# Reading a Binder Interface on a LysR Substrate-Binding Domain

One aspartate stands out at this site: a negative charge on a target surface made largely of leucine, isoleucine and valine. The target is a LysR substrate-binding domain-containing protein from Pectobacteriaceae, and the binder is a 69-residue miniprotein. Every structure and every outcome here is computed, and nothing has been measured.

Target sequence: MPRGVDTNNGLTSINGYPSIELSLLCEPSSFLIPKIDAGELDVAIVSQDHPERGIWLVSMPLVWVGNLVNAESELPVPLPVAMYEFGSEARKNLLKTLEKMPGGYRIIYNSPYIAGQIAAAESGMAMTVLTECCVPEKLNISHNKALPVLPIHELAVVRSVSSTANEIVSLLVDEIRKIVC

Starting binder: REEEERGDEEEEEDRRSFLRLLSFLFFFSLSLAIKIKVSDDDGDEEEIRAPFPAFIRLLIFLYFRFFGQ

This is the structural model for those sequences.
Amino acid sequence: MPRGVDTNNGLTSINGYPSIELSLLCEPSSFLIPKIDAGELDVAIVSQDHPERGIWLVSMPLVWVGNLVNAESELPVPLPVAMYEFGSEARKNLLKTLEKMPGGYRIIYNSPYIAGQIAAAESGMAMTVLTECCVPEKLNISHNKALPVLPIHELAVVRSVSSTANEIVSLLVDEIRKIVC
Amino acid sequence: REEEERGDEEEEEDRRSFLRLLSFLFFFSLSLAIKIKVSDDDGDEEEIRAPFPAFIRLLIFLYFRFFGQ
């Protein structure tokens, strides 16, 4: 888990533009939302846990990956899975999904890191869940119908009320929307 | 001009890299927030043209620096 990623990455006086200083903060959304509400931060990209949270930004499809199971295979019973760290949203969501499996599951590997999940999936010993954009070429996305349907992870932009008329914050939001489109 | 003129493949690579950053943060149960300050330099009436494409590339670079993928 990254700690203390609190950098002041100023983009000041580049190519004759007026000076703009950007401060970045990476924290759980439960800590960021109050700071947005207080005007201490201008913009955050957060999980859209409910439809009223901010303005929808992008859908991040989740997929089953692993060399253990392909579209035609019978699933092993119980299904061996690689799992995310205790307390994480990813772990909670994956466990909720796995509760629906008739044959059950067995956690054979735990890692907070995507690289660890990829390694376990590549070994052929476990299945796991990744966002589609993170799947390396060597891993097959499984379309096996016995695997439970995965939710789509939705992201939203939340901006402070104090920034509503700020054209510079609006330009930043526009650039964020452009890059994900 | 070069920073403004990019092909479809370069735009897709940027999109993928940024989505990978957002994925990494999601799996760590983290979100990204930003505070913007504009320097009170002698550009009061000048039109502000923030280099946000360069900022997005910096974010992608930081992802690779801190998280290695």

The aspartate is Asp42 of the target. Near it runs an exposed target strand, Ile20 to Glu27. The binder lays its own strand (residues 30 to 38) along this edge and braces it with two helices. Each step below tests substitutions on the parent, the best design so far.

## Helix 1, the loop after the strand, and helix 2

Problem: Step 1 is p.Asp14Phe/p.Ser39Asn. In the parent, binder Asp14 touches target Ile179, and binder Ser39 pairs backbone to backbone with target Ser19. Does predicted binding go down?

Solution: No, it is predicted to stay level, and the parent is kept. Phe14 still touches Ile179. Asn39 keeps the pairing and adds a hydrogen bond to target Glu21. Binder Phe18 and Phe55 each lose a nonpolar contact, which may offset that gain.

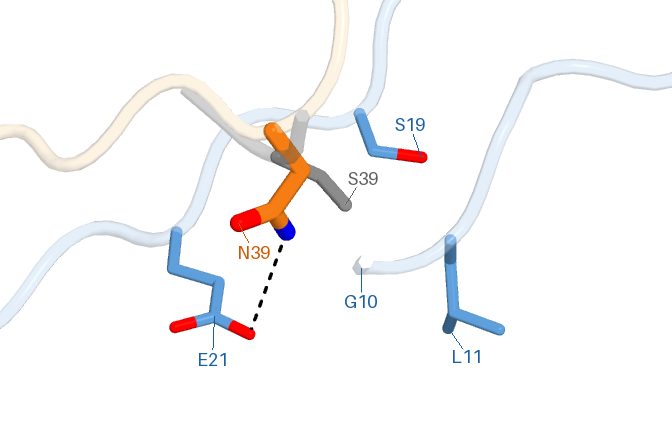
Close-up of p.Ser39Asn, with the old side chain gray, the new one orange, and target residues including Ser19 and Glu21 blue. Throughout, dashed lines are the polar contacts of just the one model drawn; the text follows the consensus of the predictions, so the two can differ.

Problem: Step 2 is p.Leu22Phe/p.Phe55Tyr. Binder Leu22 touches target Ile45 and Leu155, while binder Phe55 lies against target Leu11, Leu22, Leu24 and Leu172. How does the pair compare with the parent?

Solution: It probably matches the parent, which stays in place. Phe22 adds target Met60. Tyr55 shifts to target Ser13, Ile14, Tyr17 and Ile20, a more mixed patch where an aromatic ring with a hydroxyl is plausibly at home.

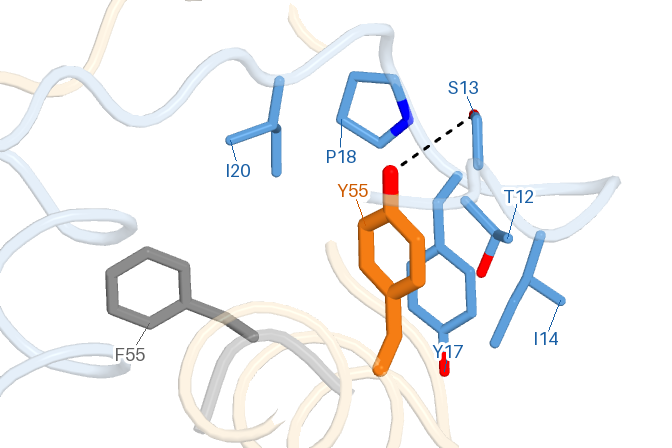
Close-up of p.Phe55Tyr, with the old binder laid onto the new pose, near target Ser13, Ile14, Tyr17 and Ile20.

## Helix 1 and the paired strand

Problem: Step 3 is p.Leu19Val/p.Lys35His. Binder Leu19 touches target Val58, Met60, Cys133 and Val180. Binder Lys35 pairs with the backbone of target Ser23, rests on Leu41 and forms a salt bridge with Asp42. Is this a gain-of-affinity pair?

Solution: No, predicted affinity drops sharply, and the parent is kept. Val19 reaches only Cys133. His35 keeps the backbone pairing and a hydrogen bond to Asp42, but not the salt bridge. The likely reason is a smaller nonpolar side chain, a weaker charge partner, or both; the step cannot separate them.

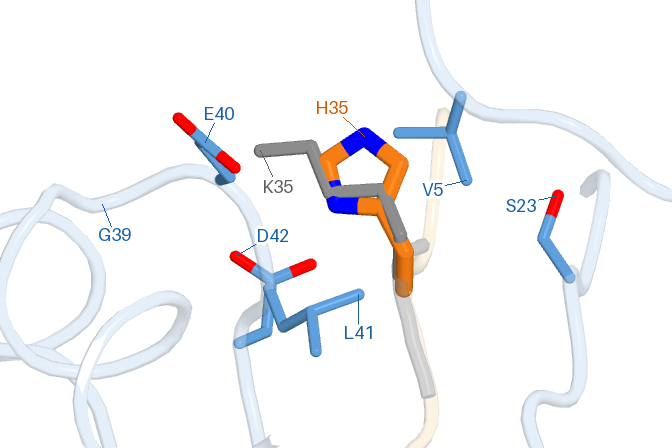
Close-up of p.Lys35His beside target Ser23, Leu41 and Asp42.

Problem: Step 4 is p.Phe27Ile/p.Ile36Thr. Binder Phe27 touches target Tyr84, Ala90, Ile114, Leu130 and Thr131. Binder Ile36 lies against target Leu22, Ile168, Val169 and Leu172, and its backbone hydrogen-bonds to Asp42. Does predicted binding rise?

Solution: No, it is predicted to fall a long way, and the parent stays. Ile27 loses Leu130 and Thr131. Thr36 gains a further hydrogen bond to Asp42 but loses Val169 and Leu172. Both new side chains are smaller, and threonine is more polar, which probably suits this greasy surface poorly.

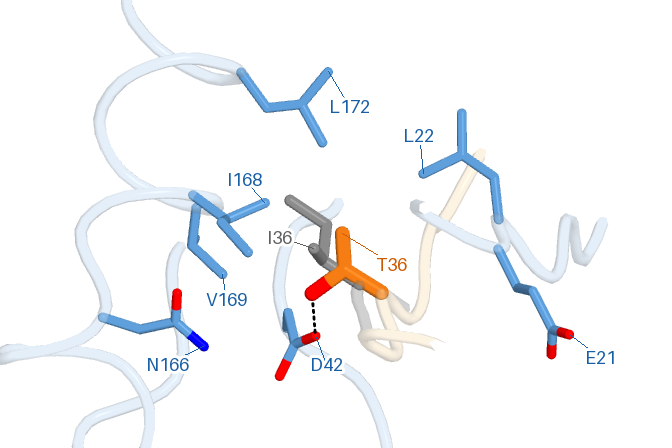
Close-up of p.Ile36Thr among target Leu22, Asp42, Ile168, Val169 and Leu172.

## Helix 1, mid-strand, and the face of helix 2

Problem: Step 5 is p.Phe18Leu/p.Phe67Tyr. Binder Phe18 touches target Ile45, Ile179 and Val180; binder Phe67 has no steady target contact. Does predicted binding go down?

Solution: No, it is expected to hold level, and the parent is kept. Leu18 gives up Ile45 but keeps Ile179 and Val180, and Tyr67 still has no steady contact. Leucine is also nonpolar, which may be enough here.

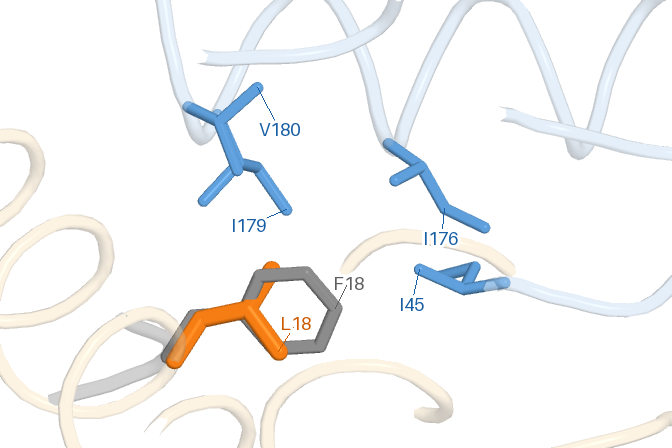
Close-up of p.Phe18Leu beside target Ile45, Ile176, Ile179 and Val180.

Problem: Step 6 is p.Leu32Ile/p.Pro53Arg. Binder Leu32 touches target Leu24 and pairs backbone to backbone with Ile45. Binder Pro53 rests on target Glu175. How does the pair compare with the parent?

Solution: It probably outperforms the parent, so both substitutions are carried forward. Ile32 keeps its pairing and also touches target Cys26 and the Ile45 side chain. Arg53 forms a salt bridge with Glu175. Opposite charges plausibly help, though the step does not show which substitution matters more.

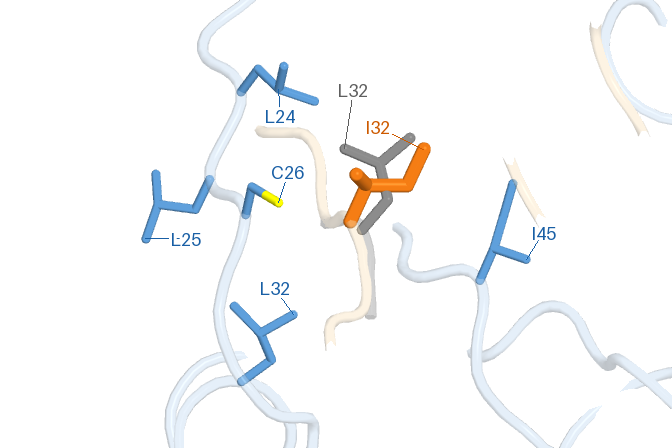
Close-up of p.Leu32Ile beside target Leu24, Cys26 and Ile45.

Problem: Step 7 is p.Ser23Tyr/p.Phe52Gln. Binder Ser23 hydrogen-bonds to target Thr131. Binder Phe52 lies against target Leu22, Ile168, Leu171, Leu172 and Glu175. Is this a gain-of-affinity pair?

Solution: No, predicted affinity is far lower, and the step 6 design remains the parent. The model places neither new side chain reliably, so there are no new contacts to read. A polar glutamine facing mostly nonpolar residues is one likely problem.

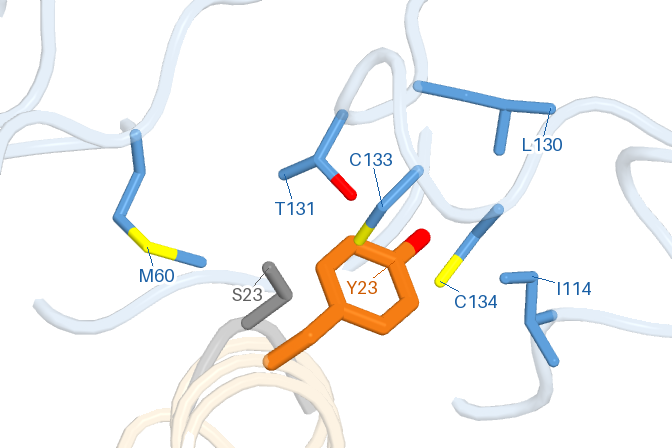
Close-up of p.Ser23Tyr near target Ile114, Leu130, Thr131 and Cys133.

## Helix 1 and the length of the strand

Problem: Step 8 is p.Leu25Phe/p.Ile36Leu. Binder Leu25 only grazes target Cys26. Binder Ile36 now touches target Leu22, Val169 and Leu172, with its backbone bonded to Asp42. Does predicted binding rise?

Solution: No, it is predicted to fall, and the parent stays. Phe25 makes fuller contact with Cys26. Leu36 keeps the backbone bond and gains Ile168 but loses Leu172. These modest changes do not clearly explain the result.

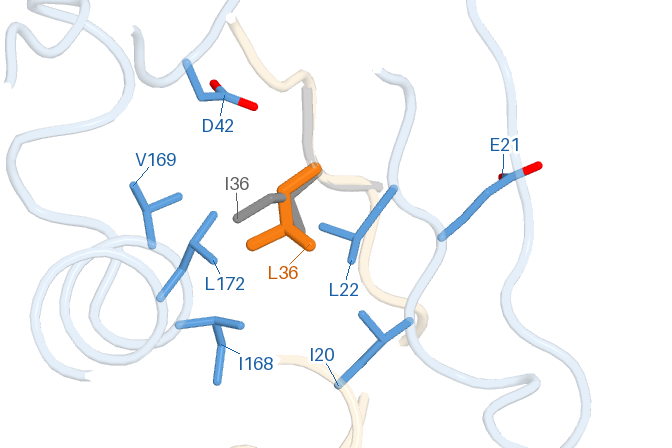
Close-up of p.Ile36Leu beside target Leu22, Asp42, Ile168, Val169 and Leu172.

Problem: Step 9 is p.Phe18Leu/p.Leu30Tyr. Binder Phe18 touches target Ile179 and Val180. Binder Leu30 touches target Cys26, Glu27 and Pro28. Does predicted binding go down?

Solution: Yes, it is predicted to go down steeply, and the parent is kept. Yet Leu18 and Tyr30 retain the same target neighbors, so the contacts do not explain the loss. Because p.Phe18Leu holds level in step 5, suspicion leans toward the larger, more polar Tyr30, without proof.

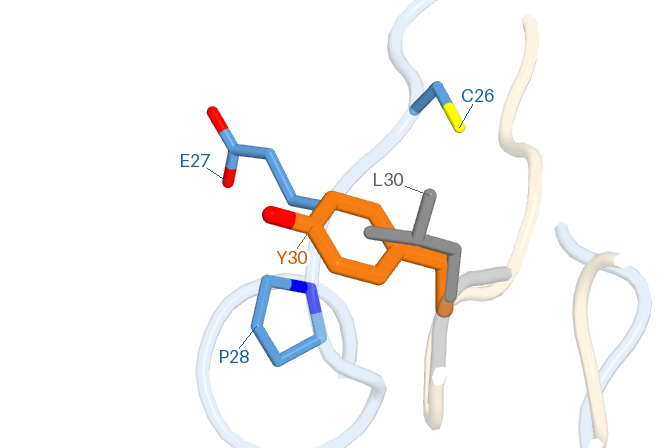
Close-up of p.Leu30Tyr beside target Cys26, Glu27 and Pro28.

Problem: Step 10 is p.Leu19Met/p.Lys37Glu. Binder Leu19 touches target Val58, Cys133 and Val180. Binder Lys37 pairs backbone to backbone with target Glu21. How does the pair compare with the parent?

Solution: It probably matches the parent, which is kept. Met19 holds the same three neighbors, as a similarly sized nonpolar side chain plausibly can. Glu37 keeps its pairing, although its negative charge now sits close to that of Glu21.

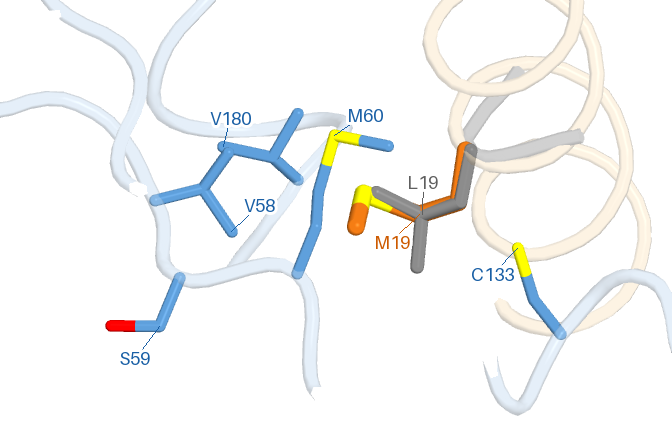
Close-up of p.Leu19Met beside target Val58, Met60, Cys133 and Val180.

Problem: Step 11 is p.Phe24Leu/p.Lys37Glu. Binder Phe24 barely reaches target Ile114, and binder Lys37 again pairs with the backbone of Glu21. Is this a gain-of-affinity pair?

Solution: No, predicted affinity is essentially unchanged, and the parent stays. Leu24 settles against Ile114, and Glu37 keeps the backbone pairing. That pairing does not use the side chain, which may be why the charge swap is tolerated.

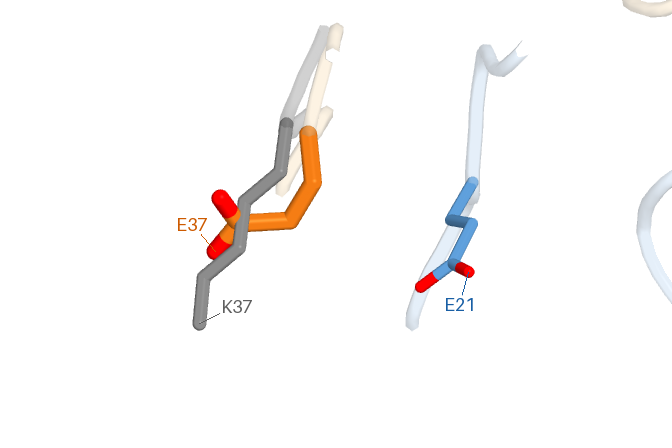
Close-up of p.Lys37Glu beside target Glu21.

## The two helices

Problem: Step 12 is p.Phe27Met/p.Arg49Tyr. Binder Phe27 touches target Tyr84, Ala90, Ile114, Leu130 and Thr131. Binder Arg49 touches target Leu171 and forms salt bridges with Asp174 and Glu175, with Lys178 nearby. Does predicted binding rise?

Solution: No, it is predicted to fall, and the parent is kept. Met27 reaches only Ile114 and Leu130. Tyr49 still touches Leu171 and Glu175, but, being uncharged, it cannot form the salt bridges. Either loss could contribute.

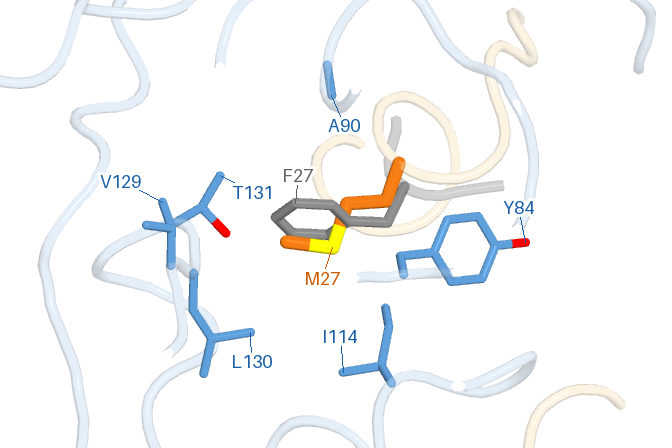
Close-up of p.Phe27Met among target Tyr84, Ala90, Ile114, Leu130 and Thr131.

Problem: Step 13 is p.Ile56Leu/p.Leu58Glu. Binder Ile56 touches target Glu175, Ile176 and Ile179; binder Leu58 touches target Pro2 and Val5. Does predicted binding go down?

Solution: No, it is predicted to go up instead, and both substitutions join the parent. Leu56 keeps the same neighbors, while Glu58 has no steady target contact. Elsewhere, binder Phe18 touches Ile45 and Phe24 touches Ile114. The local contacts do not explain the gain.

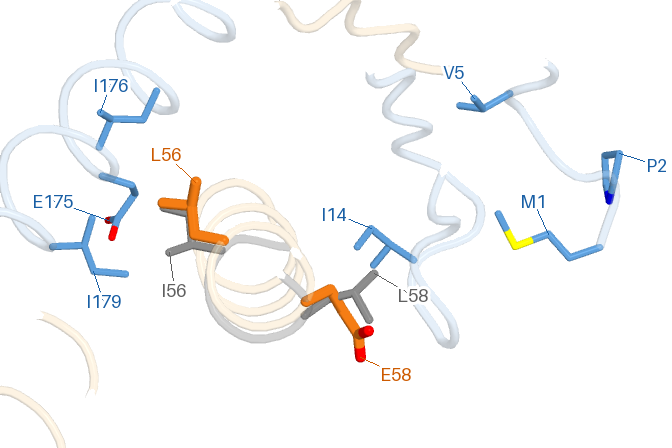
Close-up of p.Ile56Leu and p.Leu58Glu near target Pro2, Val5, Glu175, Ile176 and Ile179.

Problem: Step 14 is p.Glu11Phe/p.Leu59Thr. Binder Glu11 has no steady target contact, and binder Leu59 touches target Leu24. How does the pair compare with the parent?

Solution: It probably underperforms the parent, which stays. Phe11 gains target Lys178 and Ile179, and Thr59 still touches Leu24. However, binder Arg53 loses its salt bridge with Glu175, a plausible cost.

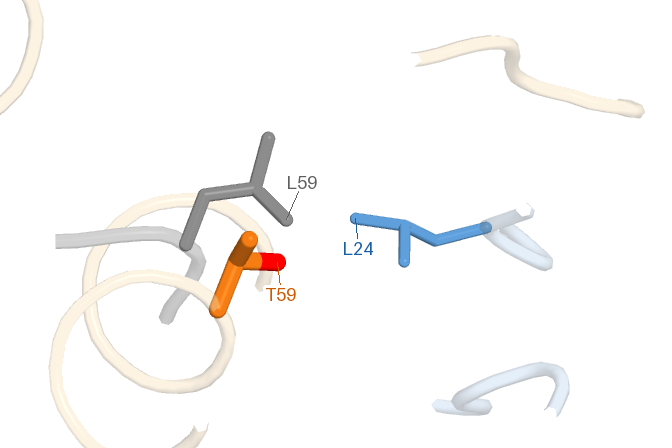
Close-up of p.Leu59Thr beside target Leu24.

## The helix-strand junction and the helix cores

Problem: Step 15 is p.Ser29Gly/p.Ile34Phe. Binder Ser29 hydrogen-bonds to the backbone of target Glu89. Binder Ile34 touches target Leu22 and Leu172 and pairs with the backbones of Asp42 and Val43. Is this a gain-of-affinity pair?

Solution: No, predicted affinity is reduced, and the parent is kept. Gly29, lacking a side chain, cannot make the old hydrogen bond and only skims Pro28 and Ser88. Phe34 keeps its pairing and gains Leu24 and Val43 side-chain contact but loses Leu22. The missing hydrogen bond is a likely contributor.

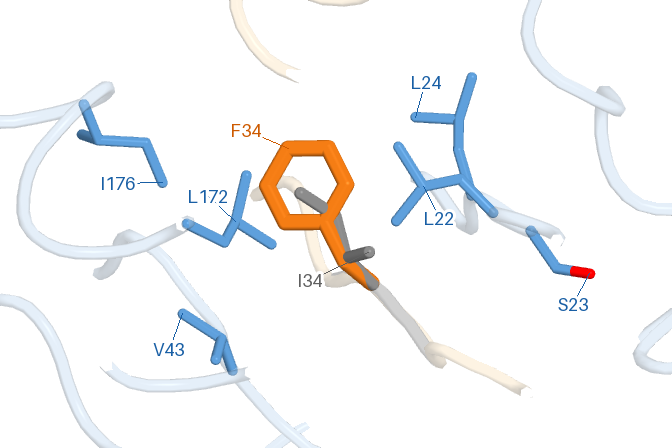
Close-up of p.Ile34Phe beside target Leu22, Leu24, Val43 and Leu172.

Problem: Step 16 is p.Ser23Glu/p.Phe55Gln. Binder Ser23 hydrogen-bonds to target Thr131. Binder Phe55 touches target Ile14, Leu22 and Leu24. Does predicted binding rise?

Solution: No, it is predicted to fall far, and the parent stays. Glu23 hydrogen-bonds to Thr131 and its backbone and touches Ile114 and Cys134. Gln55 bonds to the backbone of Ile20 but keeps only Leu22 of its old neighbors. New hydrogen bonds probably do not repay placing polar groups against nonpolar ones.

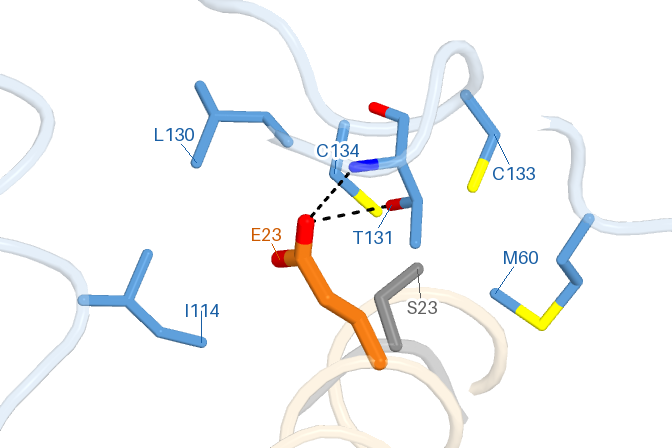
Close-up of p.Ser23Glu near target Ile114, Leu130, Thr131, Cys133 and Cys134.

## The whole interface

The best design is the step 13 parent, carrying p.Leu32Ile, p.Pro53Arg, p.Ile56Leu and p.Leu58Glu. It is predicted to bind far better than the start.

Final binder: REEEERGDEEEEEDRRSFLRLLSFLFFFSLSIAIKIKVSDDDGDEEEIRAPFRAFLRELIFLYFRFFGQ

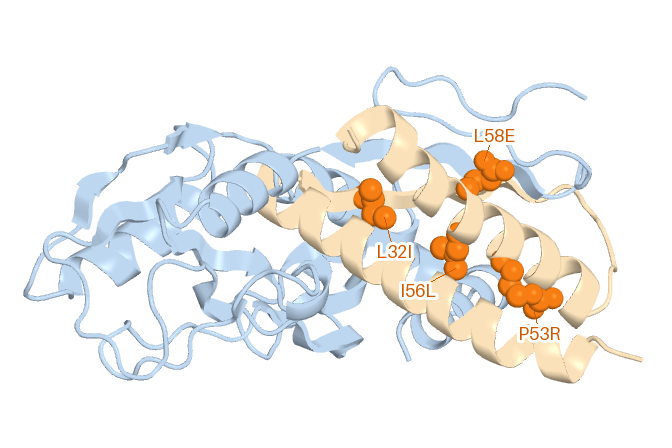
The whole final complex, with the target pale blue, the binder pale orange, and the side chains that differ from the start as orange spheres.

## What this target wants from a binder

The predictions favor a nonpolar strand edge and helix faces, with charges placed only where the target offers a partner. On helix 1, position 19 appears to want a leucine-sized nonpolar side chain: methionine holds level, while valine appears in a sharp loss. Position 27 favors phenylalanine, and position 23 favors small serine, though every test there came with a second substitution.

On the strand, isoleucine is the safest choice at 32, 34 and 36, and leucine at 30. Lysine at 35 suits Asp42, while position 37 tolerates either charge. On helix 2, phenylalanine fits at 52, and an aromatic at 55. Arginines at 49 and 53 answer Asp174 and Glu175.

What to avoid, as far as paired substitutions can show, is polar side chains in the nonpolar patches, shortened ones at position 19, and the loss of Ser29's hydrogen bond or the helix 2 arginines.